User: The target is ribosome-binding factor A from Pseudomonadota, and the binder is a 68-residue minibinder.
Target sequence: MLRHALAEMLARSEIHDDVLSSSVITVAEVRMTPDLKLATAYIMPLGGGDAAPVIAALEKHKKYIRSTLAKAVNLKYAPDVRFRADEGFDEAMKIERLLNSPQVRRDVEKDDE
Starting binder sequence: SERRRRIRRIVRELRRLLRRFKRLQAELRAYAAARDAGGVIVVVDRIQETIRELIALKRELLELLAQQ

The predicted pose of the binder on its target:
Amino acid sequence: MLRHALAEMLARSEIHDDVLSSSVITVAEVRMTPDLKLATAYIMPLGGGDAAPVIAALEKHKKYIRSTLAKAVNLKYAPDVRFRADEGFDEAMKIERLLNSPQVRRDVEKDDE
Amino acid sequence: SERRRRIRRIVRELRRLLRRFKRLQAELRAYAAARDAGGVIVVVDRIQETIRELIALKRELLELLAQQ
């Protein structure tokens, strides 16, 4: 699958780029258009840092990534590849802030006595 | 009240899931540092599952909070 092929490429540092080699980059999802012309990879930066430099570095190497992914999944034509940030980690942070909010703390902490 | 008891249960569950999420992030960093692509792939699946559970309980919590 495309997700696994991209994840392996990034985990093994097969792309020679200082940003990509120094960053912990994970692939949450890869979606294809029905006509197989475009693959969108959703990227999760682990440190909570800015995804923009990682995405820019991935875009810089997209021709290599495109051809390697096409070979890995045996596609007749290599799709265009684009990268977007996945927001799942941001959702977890929003939930933690919600749990520490005055509204929630009031309802949790009033029960005893 | 039943509403407040339900809120407390959901908050406890959300805190448990957030601890699991943090543990899984530490495992992911370890697999990434070891260049273990198989481990990375598996842990990402577990993280995504945990995030889905967090989101579902968040929705439930927000509904209960709106019932003032």
């Amino acid at each position: 699958m495309l997700r696994h092929a991209l994840a392996e490429m990034l985990a093994r540092s097969e792309i020679h780029d200082d940003v990509l080699s120094s960053s912990v980059i994970t692939v949450a999802e890869v979606r294809m258009t029905p006509d197989l012309k475009l693959a969108t990879a959703y990227i999760m930066p682990l440190g909570g840092g800015d995804a923009a430099p990682v995405i820019a570095a991935l875009e810089k190497h997209k021709k290599y990534i495109r051809s390697t992914l096409a070979k890995a999944v045996n596609l007749k034509y290599a799709p265009d590849v684009r990268f977007r940030a996945d927001e799942g980690f941001d959702e977890a942070m929003k939930i933690e802030r919600l749990l520490n909010s005055p509204q929630v703390r009031r309802d949790v902490e009033k029960d005893d006595e | 009240s039943e509403r407040r008891r339900r809120i407390r249960r959901i908050v406890r569950e959300l805190r448990r899931l957030l601890r699991r999420f943090k543990r899984l992030q530490a495992e992911l960093r370890a697999y990434a540092a070891a260049r273990d692509a198989g481990g990375v792939i598996v842990v990402v699946d577990r993280i995504q599952e945990t995030i889905r559970e967090l989101i579902a309980l968040k929705r439930e919590l927000l509904e209960l909070l709106a019932q003032q």
All the structures and outcomes we discuss are computed predictions; none has been measured in a laboratory. The starting design is the first incumbent. Round one makes two changes to it: isoleucine 7 to arginine on helix 1, and lysine 58 to arginine on helix 2. How does it fare?

Expert: It ranks level with the incumbent, so neither change is kept. Ile7 rests against the target's Asp107, and Arg7 forms a salt bridge with it instead. However, the binder's Arg3 loses its own salt bridge to Asp107, so the charge pairing may simply have moved from one residue to another. At position 58, arginine does what lysine did: it pairs with the target's Glu91 and lies along Ile95.

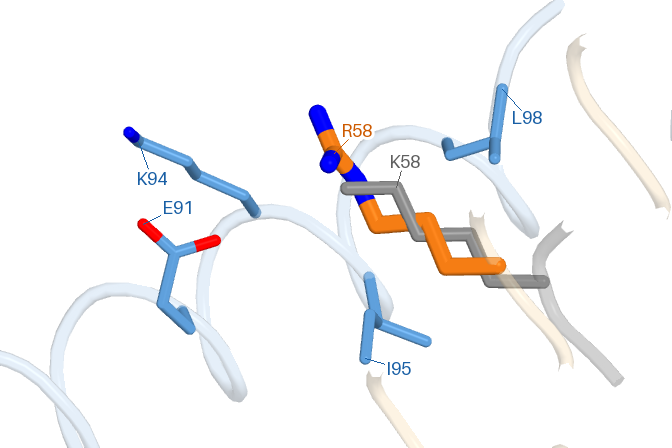
Close-up of lysine 58 to arginine, with the old side chain in gray, the new one in orange and the target's Glu91, Lys94, Ile95 and Leu98 in blue. Dashes in these pictures mark polar contacts in a single prediction; the text counts only contacts that most of the models share.

User: The next round returns to the starting design and changes arginine 29 to tyrosine, late in helix 1, and leucine 54 to valine, in the middle of helix 2. What happens?

Expert: This version is a poorer predicted binder, and the incumbent stays. Arg29 only grazes the target's Leu46, while Tyr29 settles against it, so that contact actually improves. Leu54 sits on the target's Ile95, and Val54 still does. Valine is smaller and may fill that greasy spot less well, but the two changes came together and the blame can't be assigned.

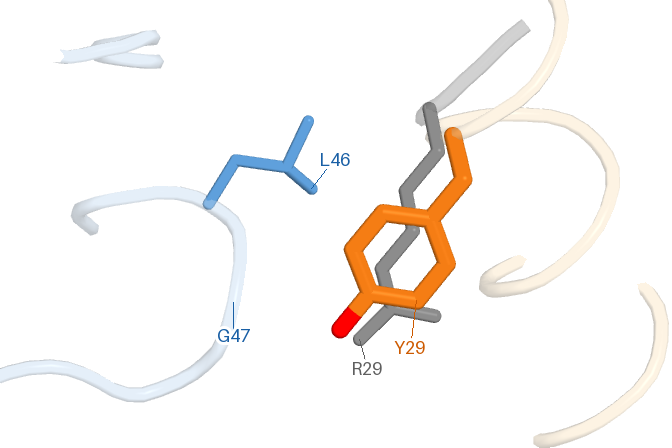
Close-up of arginine 29 to tyrosine beside the target's Leu46 and Gly47.

User: Now two changes on helix 2: isoleucine 47 to leucine and lysine 58 to methionine. Where does that land?

Expert: It ranks lower, and the incumbent holds. Leu47 keeps Ile47's contact with the target's Phe89. Met58 still lies against Ile95, but having no charge, it gives up lysine's salt bridge with Glu91. The binder's Leu18 also loses its contact with Ala92. These losses accompany the drop, but the contacts don't show which of them, if any, causes it.

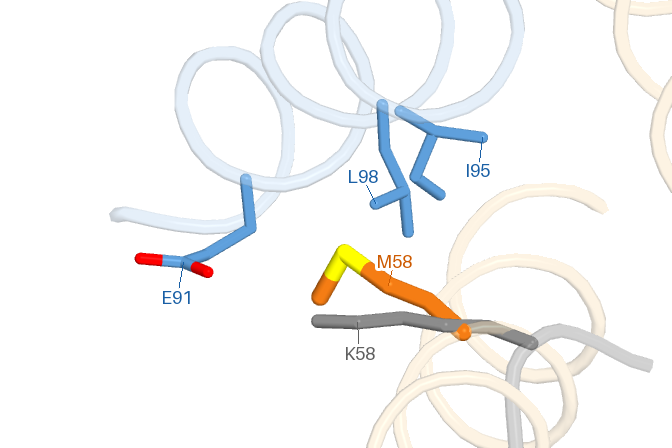
Close-up of lysine 58 to methionine near the target's Glu91, Ile95 and Leu98.

User: What if helix 2 gets two aromatic side chains, with valine 44 to phenylalanine and isoleucine 55 to phenylalanine?

Expert: The predicted ranking hardly moves, so neither change is carried forward. Val44 touches only the target's Thr26; Phe44 spreads over Thr26, Val27 and Ala28. Ile55 meets Glu91, and Phe55 adds Gly88, Ala92 and Ile95. Elsewhere, though, Leu18 lets go of Ala92, Ile41 of Ala7 and Ile51 of Gly88. The larger rings seem to gain surface partly at their neighbors' expense.

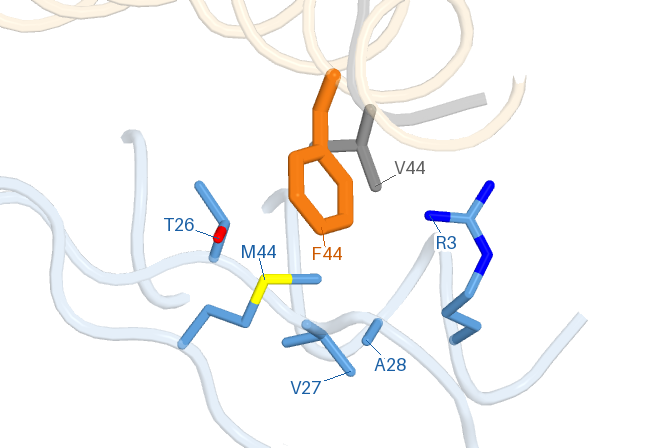
Close-up of valine 44 to phenylalanine with the target's Arg3, Thr26, Val27, Ala28 and Met44.

User: The next pair faces the target's Phe89 from both helices: glutamine 25 to aspartate on helix 1 and isoleucine 47 to valine on helix 2. What is the result?

Expert: Both changes together are predicted to be tolerated, with no real gain, so the incumbent remains. Asp25 still rests on Phe89, as Gln25 did. The shorter Val47 makes only slight contact with Phe89 and Met44. Away from the changes, the binder's Arg35 picks up a hydrogen bond to the backbone of the target's Ala11, which may offset the looser fit.

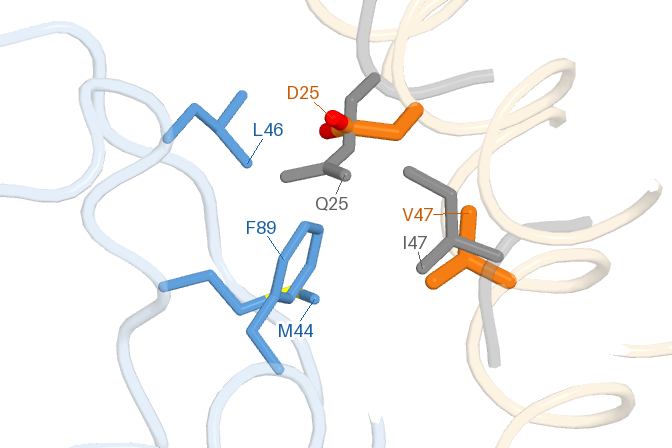
Close-up of glutamine 25 to aspartate and isoleucine 47 to valine, with the target's Met44, Leu46 and Phe89.

User: Staying on helix 1, glutamine 25 becomes isoleucine and leucine 28 becomes aspartate. Does the ranking move?

Expert: Not noticeably, and the starting design is still the incumbent. Ile25 leaves Phe89 and leans on the target's Leu46. Leu28 covers Thr26 and Leu46; Asp28 keeps both contacts and adds a hydrogen bond to Thr26. That polar partner may be why an acidic residue is acceptable here in place of a greasy one.

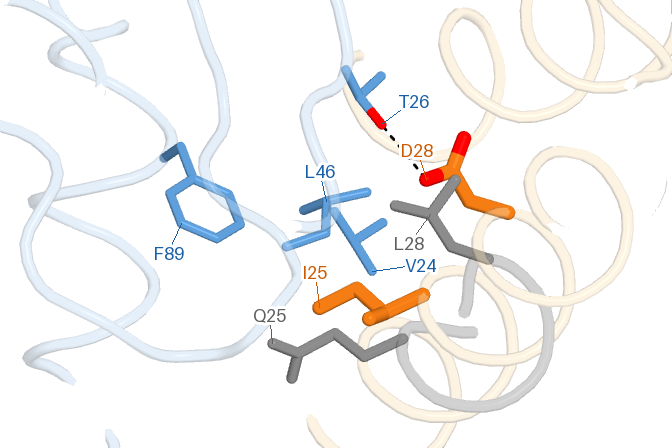
Close-up of leucine 28 to aspartate and glutamine 25 to isoleucine, with the target's Val24, Thr26, Leu46 and Phe89.

User: Two arginines come next, both on helix 1: glutamine 25 to arginine and alanine 33 to arginine. How do they do?

Expert: This design ranks higher and becomes the new incumbent, so Arg25 and Arg33 are both carried forward. Arg25 lies against the target's Phe89, just as Gln25 did. Position 33 has no lasting contact with the target before or after. The contacts therefore don't explain the gain, and it can't be credited to either arginine alone.

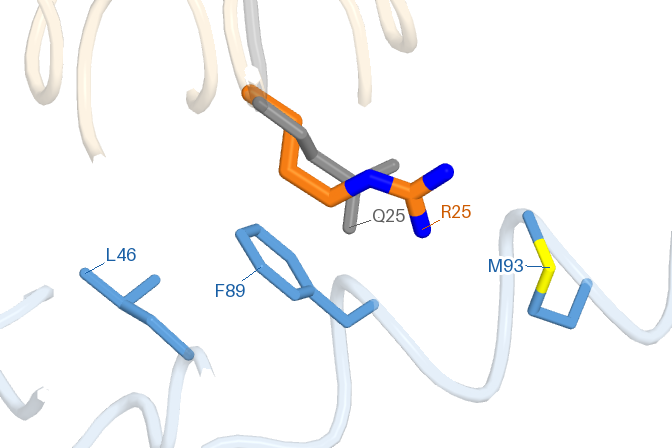
Close-up of glutamine 25 to arginine near the target's Leu46, Phe89 and Met93.

User: Working from that new incumbent, helix 2 takes glutamine 48 to serine and leucine 61 to phenylalanine. What then?

Expert: The modelled interaction gets weaker, and the incumbent stays. Gln48 has only light contact with the target's Ala28, Met44 and Asp86, and Ser48 keeps just a touch of Met44. Leu61 sits on Leu98; Phe61 reaches Leu98, Leu99 and Val104. Meanwhile the binder's Leu62 loses Leu98, Leu65 loses Gln103 and Arg3 loses its salt bridge with Asp107. The bulkier ring may be pushing its neighbors aside.

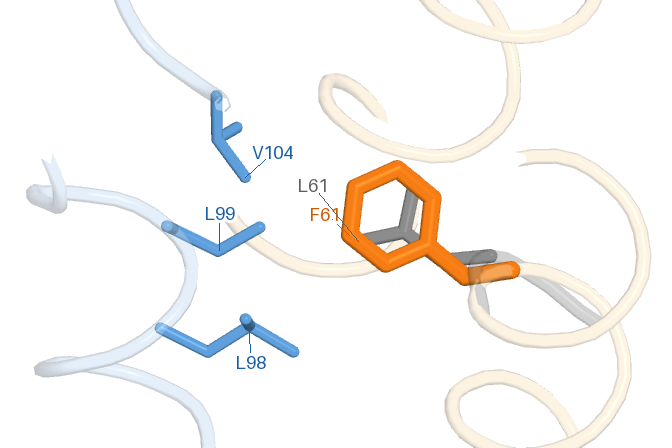
Close-up of leucine 61 to phenylalanine against the target's Leu98, Leu99 and Val104.

User: Helix 1 now has arginine 8 to lysine and arginine 29 to threonine. Is either arginine missed?

Expert: As a pair, the changes are neutral in the predictions, and neither is adopted. Arg8 hydrogen-bonds to the backbone of the target's Val108 and pairs with Asp112. Lys8 loses that hydrogen bond but forms salt bridges with both Asp111 and Asp112, so the positive charge still has acidic partners. Arg29 hydrogen-bonds to the backbone of Leu46, whereas the short Thr29 merely brushes Val24 and Leu46.

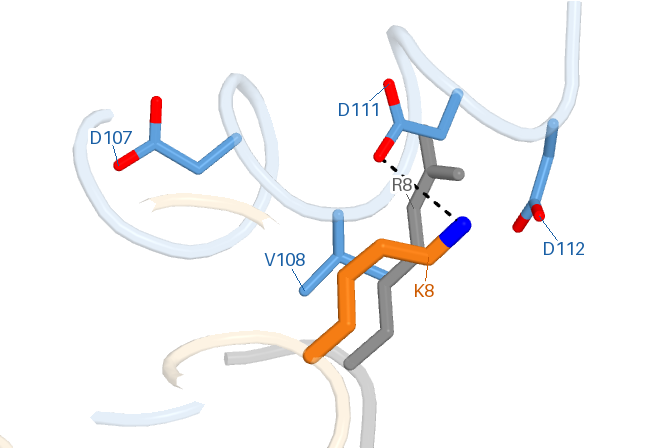
Close-up of arginine 8 to lysine with the target's Asp107, Val108, Asp111 and Asp112.

User: Next, arginine 15 to serine on helix 1 and leucine 54 to phenylalanine on helix 2. What do the predictions say?

Expert: They call the combination strongly damaging; it ranks far below the incumbent, which stays. Arg15 lies along the target's Leu99, and Ser15 is too short to do more than skim it. Phe54 keeps Leu54's contact with Ile95 and adds Ala92, but Leu18 loses Ala92 and Arg8 loses its hydrogen bond to Val108's backbone. The larger ring may crowd this spot, though the serine could be at fault too.

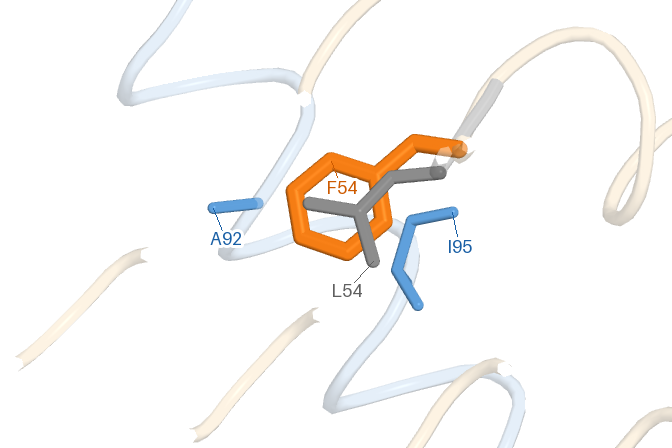
Close-up of leucine 54 to phenylalanine against the target's Ala92 and Ile95.

User: Tyrosine is tried again at position 29 of helix 1, this time with valine 40 to isoleucine at the start of helix 2. How does this pair compare?

Expert: It comes out even with the incumbent, which is retained. Arg29's hydrogen bond to the backbone of the target's Leu46 disappears, but Tyr29 rests on Leu46 and Gly47 and hydrogen-bonds to Gly47's backbone. One polar contact seems to stand in for another. Val40 sits on Thr26, while Ile40 has only faint contact with Thr26 and Ala11.

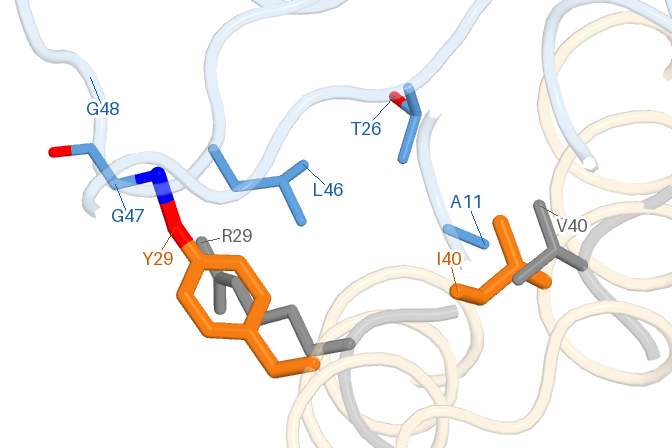
Close-up of arginine 29 to tyrosine and valine 40 to isoleucine, with the target's Ala11, Thr26, Leu46, Gly47 and Gly48.

User: Helix 2 then takes isoleucine 41 to valine and leucine 54 to glutamate. What is the effect?

Expert: A large predicted loss, so the incumbent is unchanged. Ile41 touches the target's His4 and Ala7; the smaller Val41 keeps only His4. Glu54 remains against Ile95, but that now sets a negative charge on a greasy side chain, a likely part of the problem. Farther away, Arg8 loses its salt bridge with Asp112 and Arg29 its hydrogen bond to Leu46's backbone.

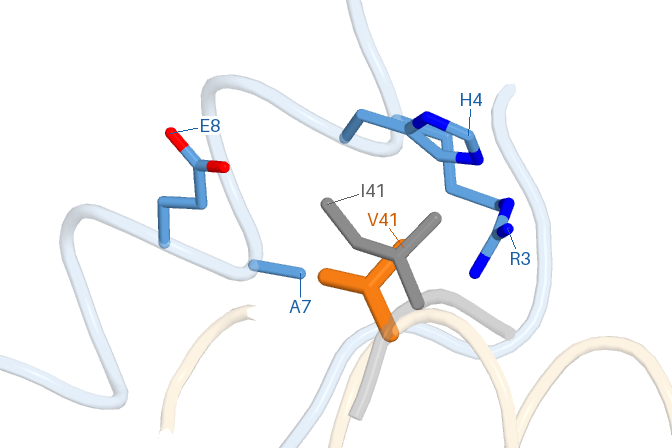
Close-up of isoleucine 41 to valine near the target's Arg3, His4, Ala7 and Glu8.

User: Serine goes in twice in the next round: arginine 25 to serine on helix 1 and leucine 61 to serine on helix 2. Does the interface hold?

Expert: Less well: the pair is a poorer predicted binder, and the incumbent stays. Arg25 lies across the target's Phe89, which Ser25 hardly reaches. Leu61 covers Leu98, and Ser61 has no lasting contact at all. Leu62 also loses Leu98, and Leu65 loses Gln103. Small, polar serine probably leaves greasy surface uncovered, but the two sites can't be separated here.

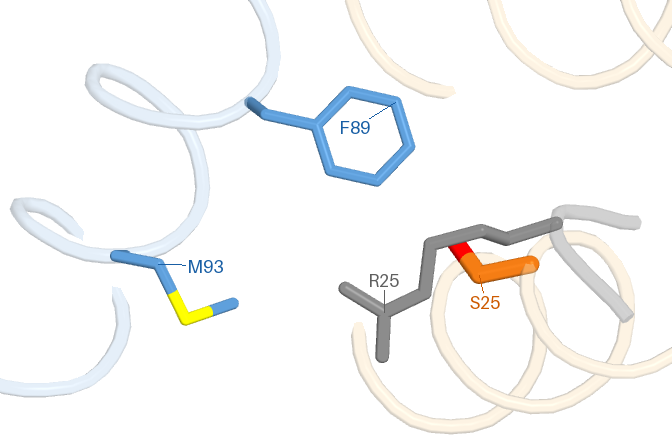
Close-up of arginine 25 to serine beside the target's Phe89 and Met93.

User: Leucine 28 to glycine on helix 1 now joins valine 40 to isoleucine on helix 2. Where does that rank?

Expert: Level with the incumbent, so nothing is adopted. Leu28 covers the target's Thr26 and Leu46, and Gly28, with no side chain to offer, only just meets Leu46. Ile40 keeps Val40's place on Thr26. The binder's Arg29 gains Val24, Arg25 gains Met93 and Leu18 trades Ala92 for Ile95. Those shifts may compensate for the missing leucine.

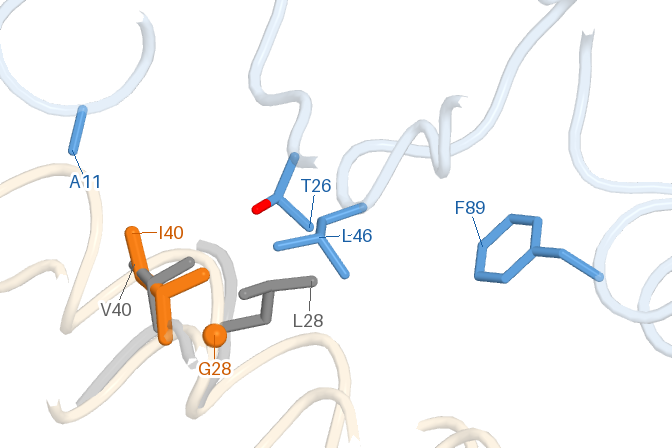
Close-up of leucine 28 to glycine and valine 40 to isoleucine, with the target's Ala11, Thr26, Leu46 and Phe89.

User: Two neighbors on helix 1 change in size, valine 11 to tyrosine and leucine 14 to alanine. Does the balance shift?

Expert: No clear shift; the combination is predicted to be tolerated, and the incumbent carries on. Tyr11 touches the target's Leu99 and Val108, as Val11 did, and Ala14 stays against Leu99, as Leu14 did. Arg8 loses its hydrogen bond to Val108's backbone. The added bulk at 11 may make up for what is trimmed at 14.

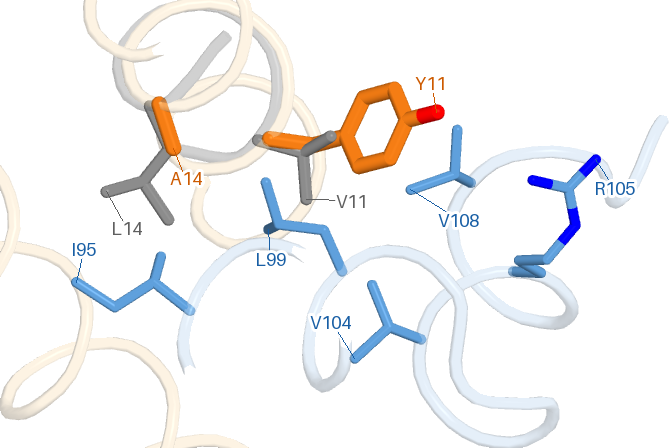
Close-up of valine 11 to tyrosine and leucine 14 to alanine, with the target's Ile95, Leu99, Val104, Arg105 and Val108.

User: On helix 2, isoleucine 51 becomes phenylalanine and lysine 58 becomes asparagine. What is the outcome?

Expert: The modelled interaction gets stronger, and this design becomes the new incumbent, carrying Phe51 and Asn58 along with Arg25 and Arg33. Ile51 touches the target's Gly88, and the larger Phe51 covers Gly88 and Glu91. Asn58 gives up lysine's salt bridge with Glu91 but stays against Ile95, so that salt bridge can't be essential. Leu54 also loses Ile95, and Ile55 loses Glu91. The broader reach of Phe51 may help, but no round tests either change alone.

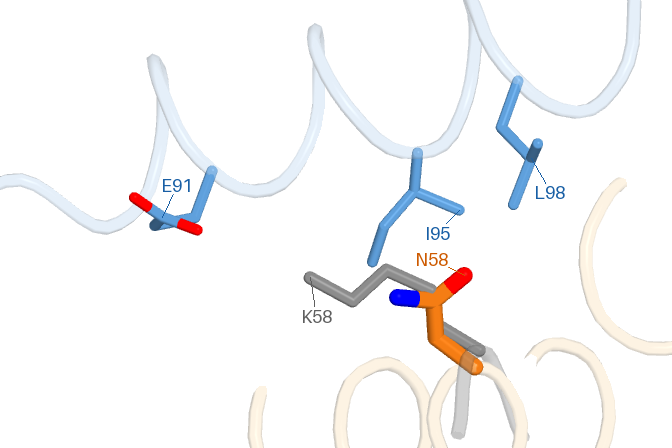
Close-up of lysine 58 to asparagine near the target's Glu91, Ile95 and Leu98.

User: Building on that, arginine 29 becomes threonine on helix 1 and glutamine 48 becomes methionine on helix 2. Better or worse?

Expert: Worse in the ranking, and the incumbent stays. Arg29 rests on the target's Leu46 and hydrogen-bonds to its backbone; Thr29 scarcely meets Leu46 or Val24. Met48 sits more firmly on Ala28 than Gln48 did. Lys22 loses Met93. The shorter, uncharged threonine may cost something, yet it was neutral when paired with Lys8, so the cause stays open.

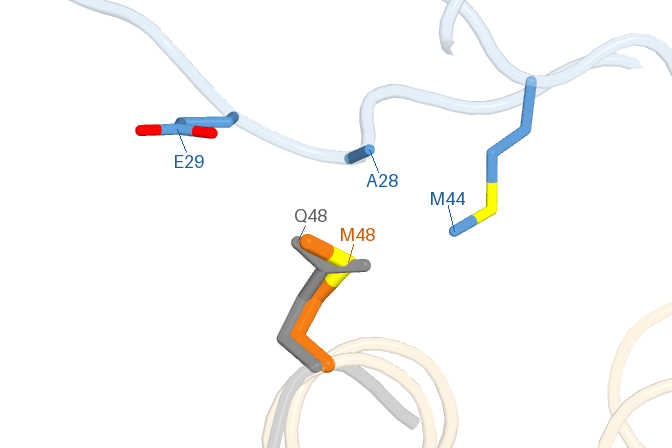
Close-up of glutamine 48 to methionine with the target's Ala28, Glu29 and Met44.

User: Two greasy residues now turn polar: leucine 18 to glutamine on helix 1 and valine 40 to glutamate on helix 2. What follows?

Expert: The pair is predicted to be highly damaging, and the incumbent is kept. Leu18 lies on the target's Ala92 and Glu96; Gln18 has only a hydrogen bond to Ala92's backbone. Val40 covers Thr26, but Glu40 just grazes Ala7. Arg8 and Arg15 also lose their hydrogen bonds to the backbones of Val108 and Leu99. Swapping greasy contact for polarity at both sites probably costs more than the new hydrogen bond returns.

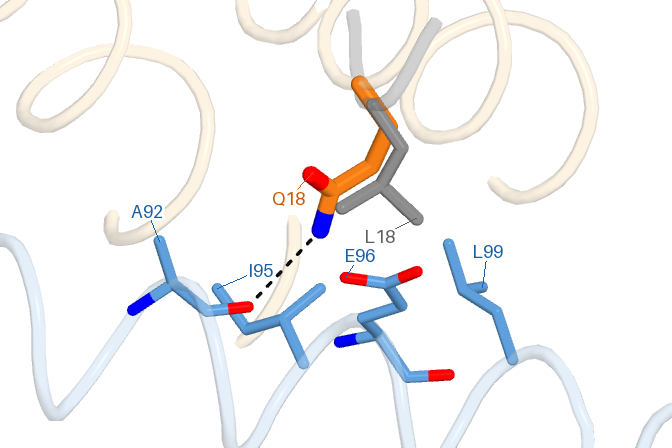
Close-up of leucine 18 to glutamine with the target's Ala92, Ile95, Glu96 and Leu99.

User: And leucine 14 to alanine again on helix 1, with glycine 38 to aspartate at the start of helix 2?

Expert: That ranks lower, so the incumbent stands. Ala14 still meets the target's Ile95 and Leu99, as Leu14 did, and Asp38 comes only lightly near His4, where Gly38 had no lasting contact. The whole binder shifts in the model: Leu18 and Phe21 leave Ala92 for Met93 and Leu46, respectively. Alanine's smaller size may loosen the anchoring, but Asp38 could equally be involved.

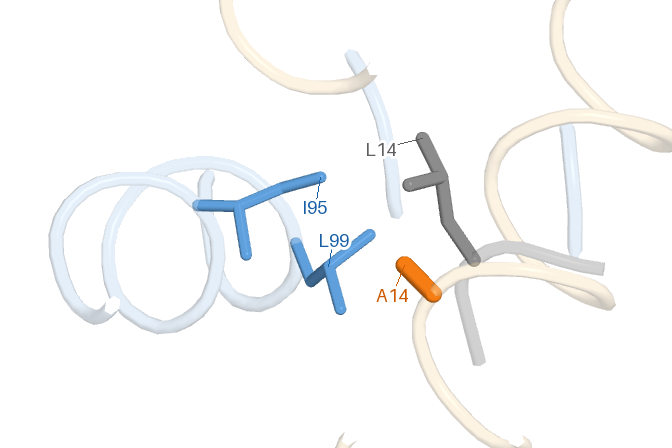
Close-up of leucine 14 to alanine against the target's Ile95 and Leu99.

User: Which design stands at the end, and how does it compare with the start?

Expert: The overall best is the incumbent with glutamine 25 to arginine, alanine 33 to arginine, isoleucine 51 to phenylalanine and lysine 58 to asparagine. It ranks far higher than the starting design, and its interface is modelled with confidence.
Final binder sequence: SERRRRIRRIVRELRRLLRRFKRLRAELRAYARARDAGGVIVVVDRIQETFRELIALNRELLELLAQQ

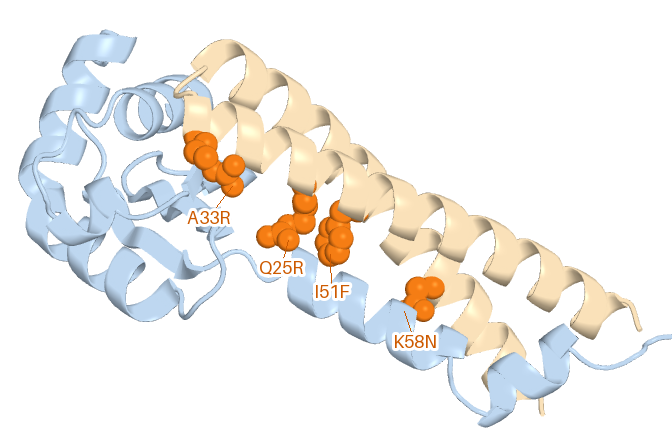
The whole final complex, with the target in pale blue, the binder in pale orange and the side chains that differ from the start as orange spheres.

User: So what does this target want from a binder?

Expert: The predictions favor two helices that lay greasy side chains along the target's helical surface. On helix 1, Val11, Leu14, Leu18 and Phe21 cover Leu99, Ile95, Ala92 and Phe89. Glutamine at 18 came with a large loss, though alongside Glu40. Alanine at 14 was neutral once and worse once, so leucine is the safer choice.

On helix 2, Leu61, Leu62 and Leu65 cover Leu98, Gln103 and Val104. At 61, both phenylalanine and serine coincided with lower rankings, which favors a mid-sized greasy residue. Position 54 points the same way: valine, phenylalanine and glutamate all ranked lower there, the last two by a wide margin. Each had a partner change, however, and the final model no longer shows Leu54 against Ile95. Phe51, over Gly88 and Glu91, belongs to the best design, but its benefit is not isolated from Asn58's.

Near the target's Thr26 and Leu46 there is more freedom. Position 28 accepted aspartate and glycine, and position 40 accepted isoleucine, while glutamate at 40 appeared only in a badly ranked pair. At 29, tyrosine and threonine were each neutral in one pairing and worse in another, so arginine, with its hydrogen bond to Leu46's backbone, is a reasonable default. At 25, arginine over Phe89 is favored, with some doubt because its partners changed too.

Positive charge suits the acidic end of the target, where Arg4 pairs with Asp112. Arg8 hydrogen-bonds to the backbone there, and lysine was tolerated in its place. Lys22 pairs with Glu96, and the binder's Asp45 pairs with the target's Arg3, though neither was varied. A salt bridge to Glu91 from position 58 appears dispensable.

Above all, the predictions advise against putting polar or charged groups where the binder meets Ala92 and Ile95, and against assuming that a bigger side chain with more contacts will rank higher.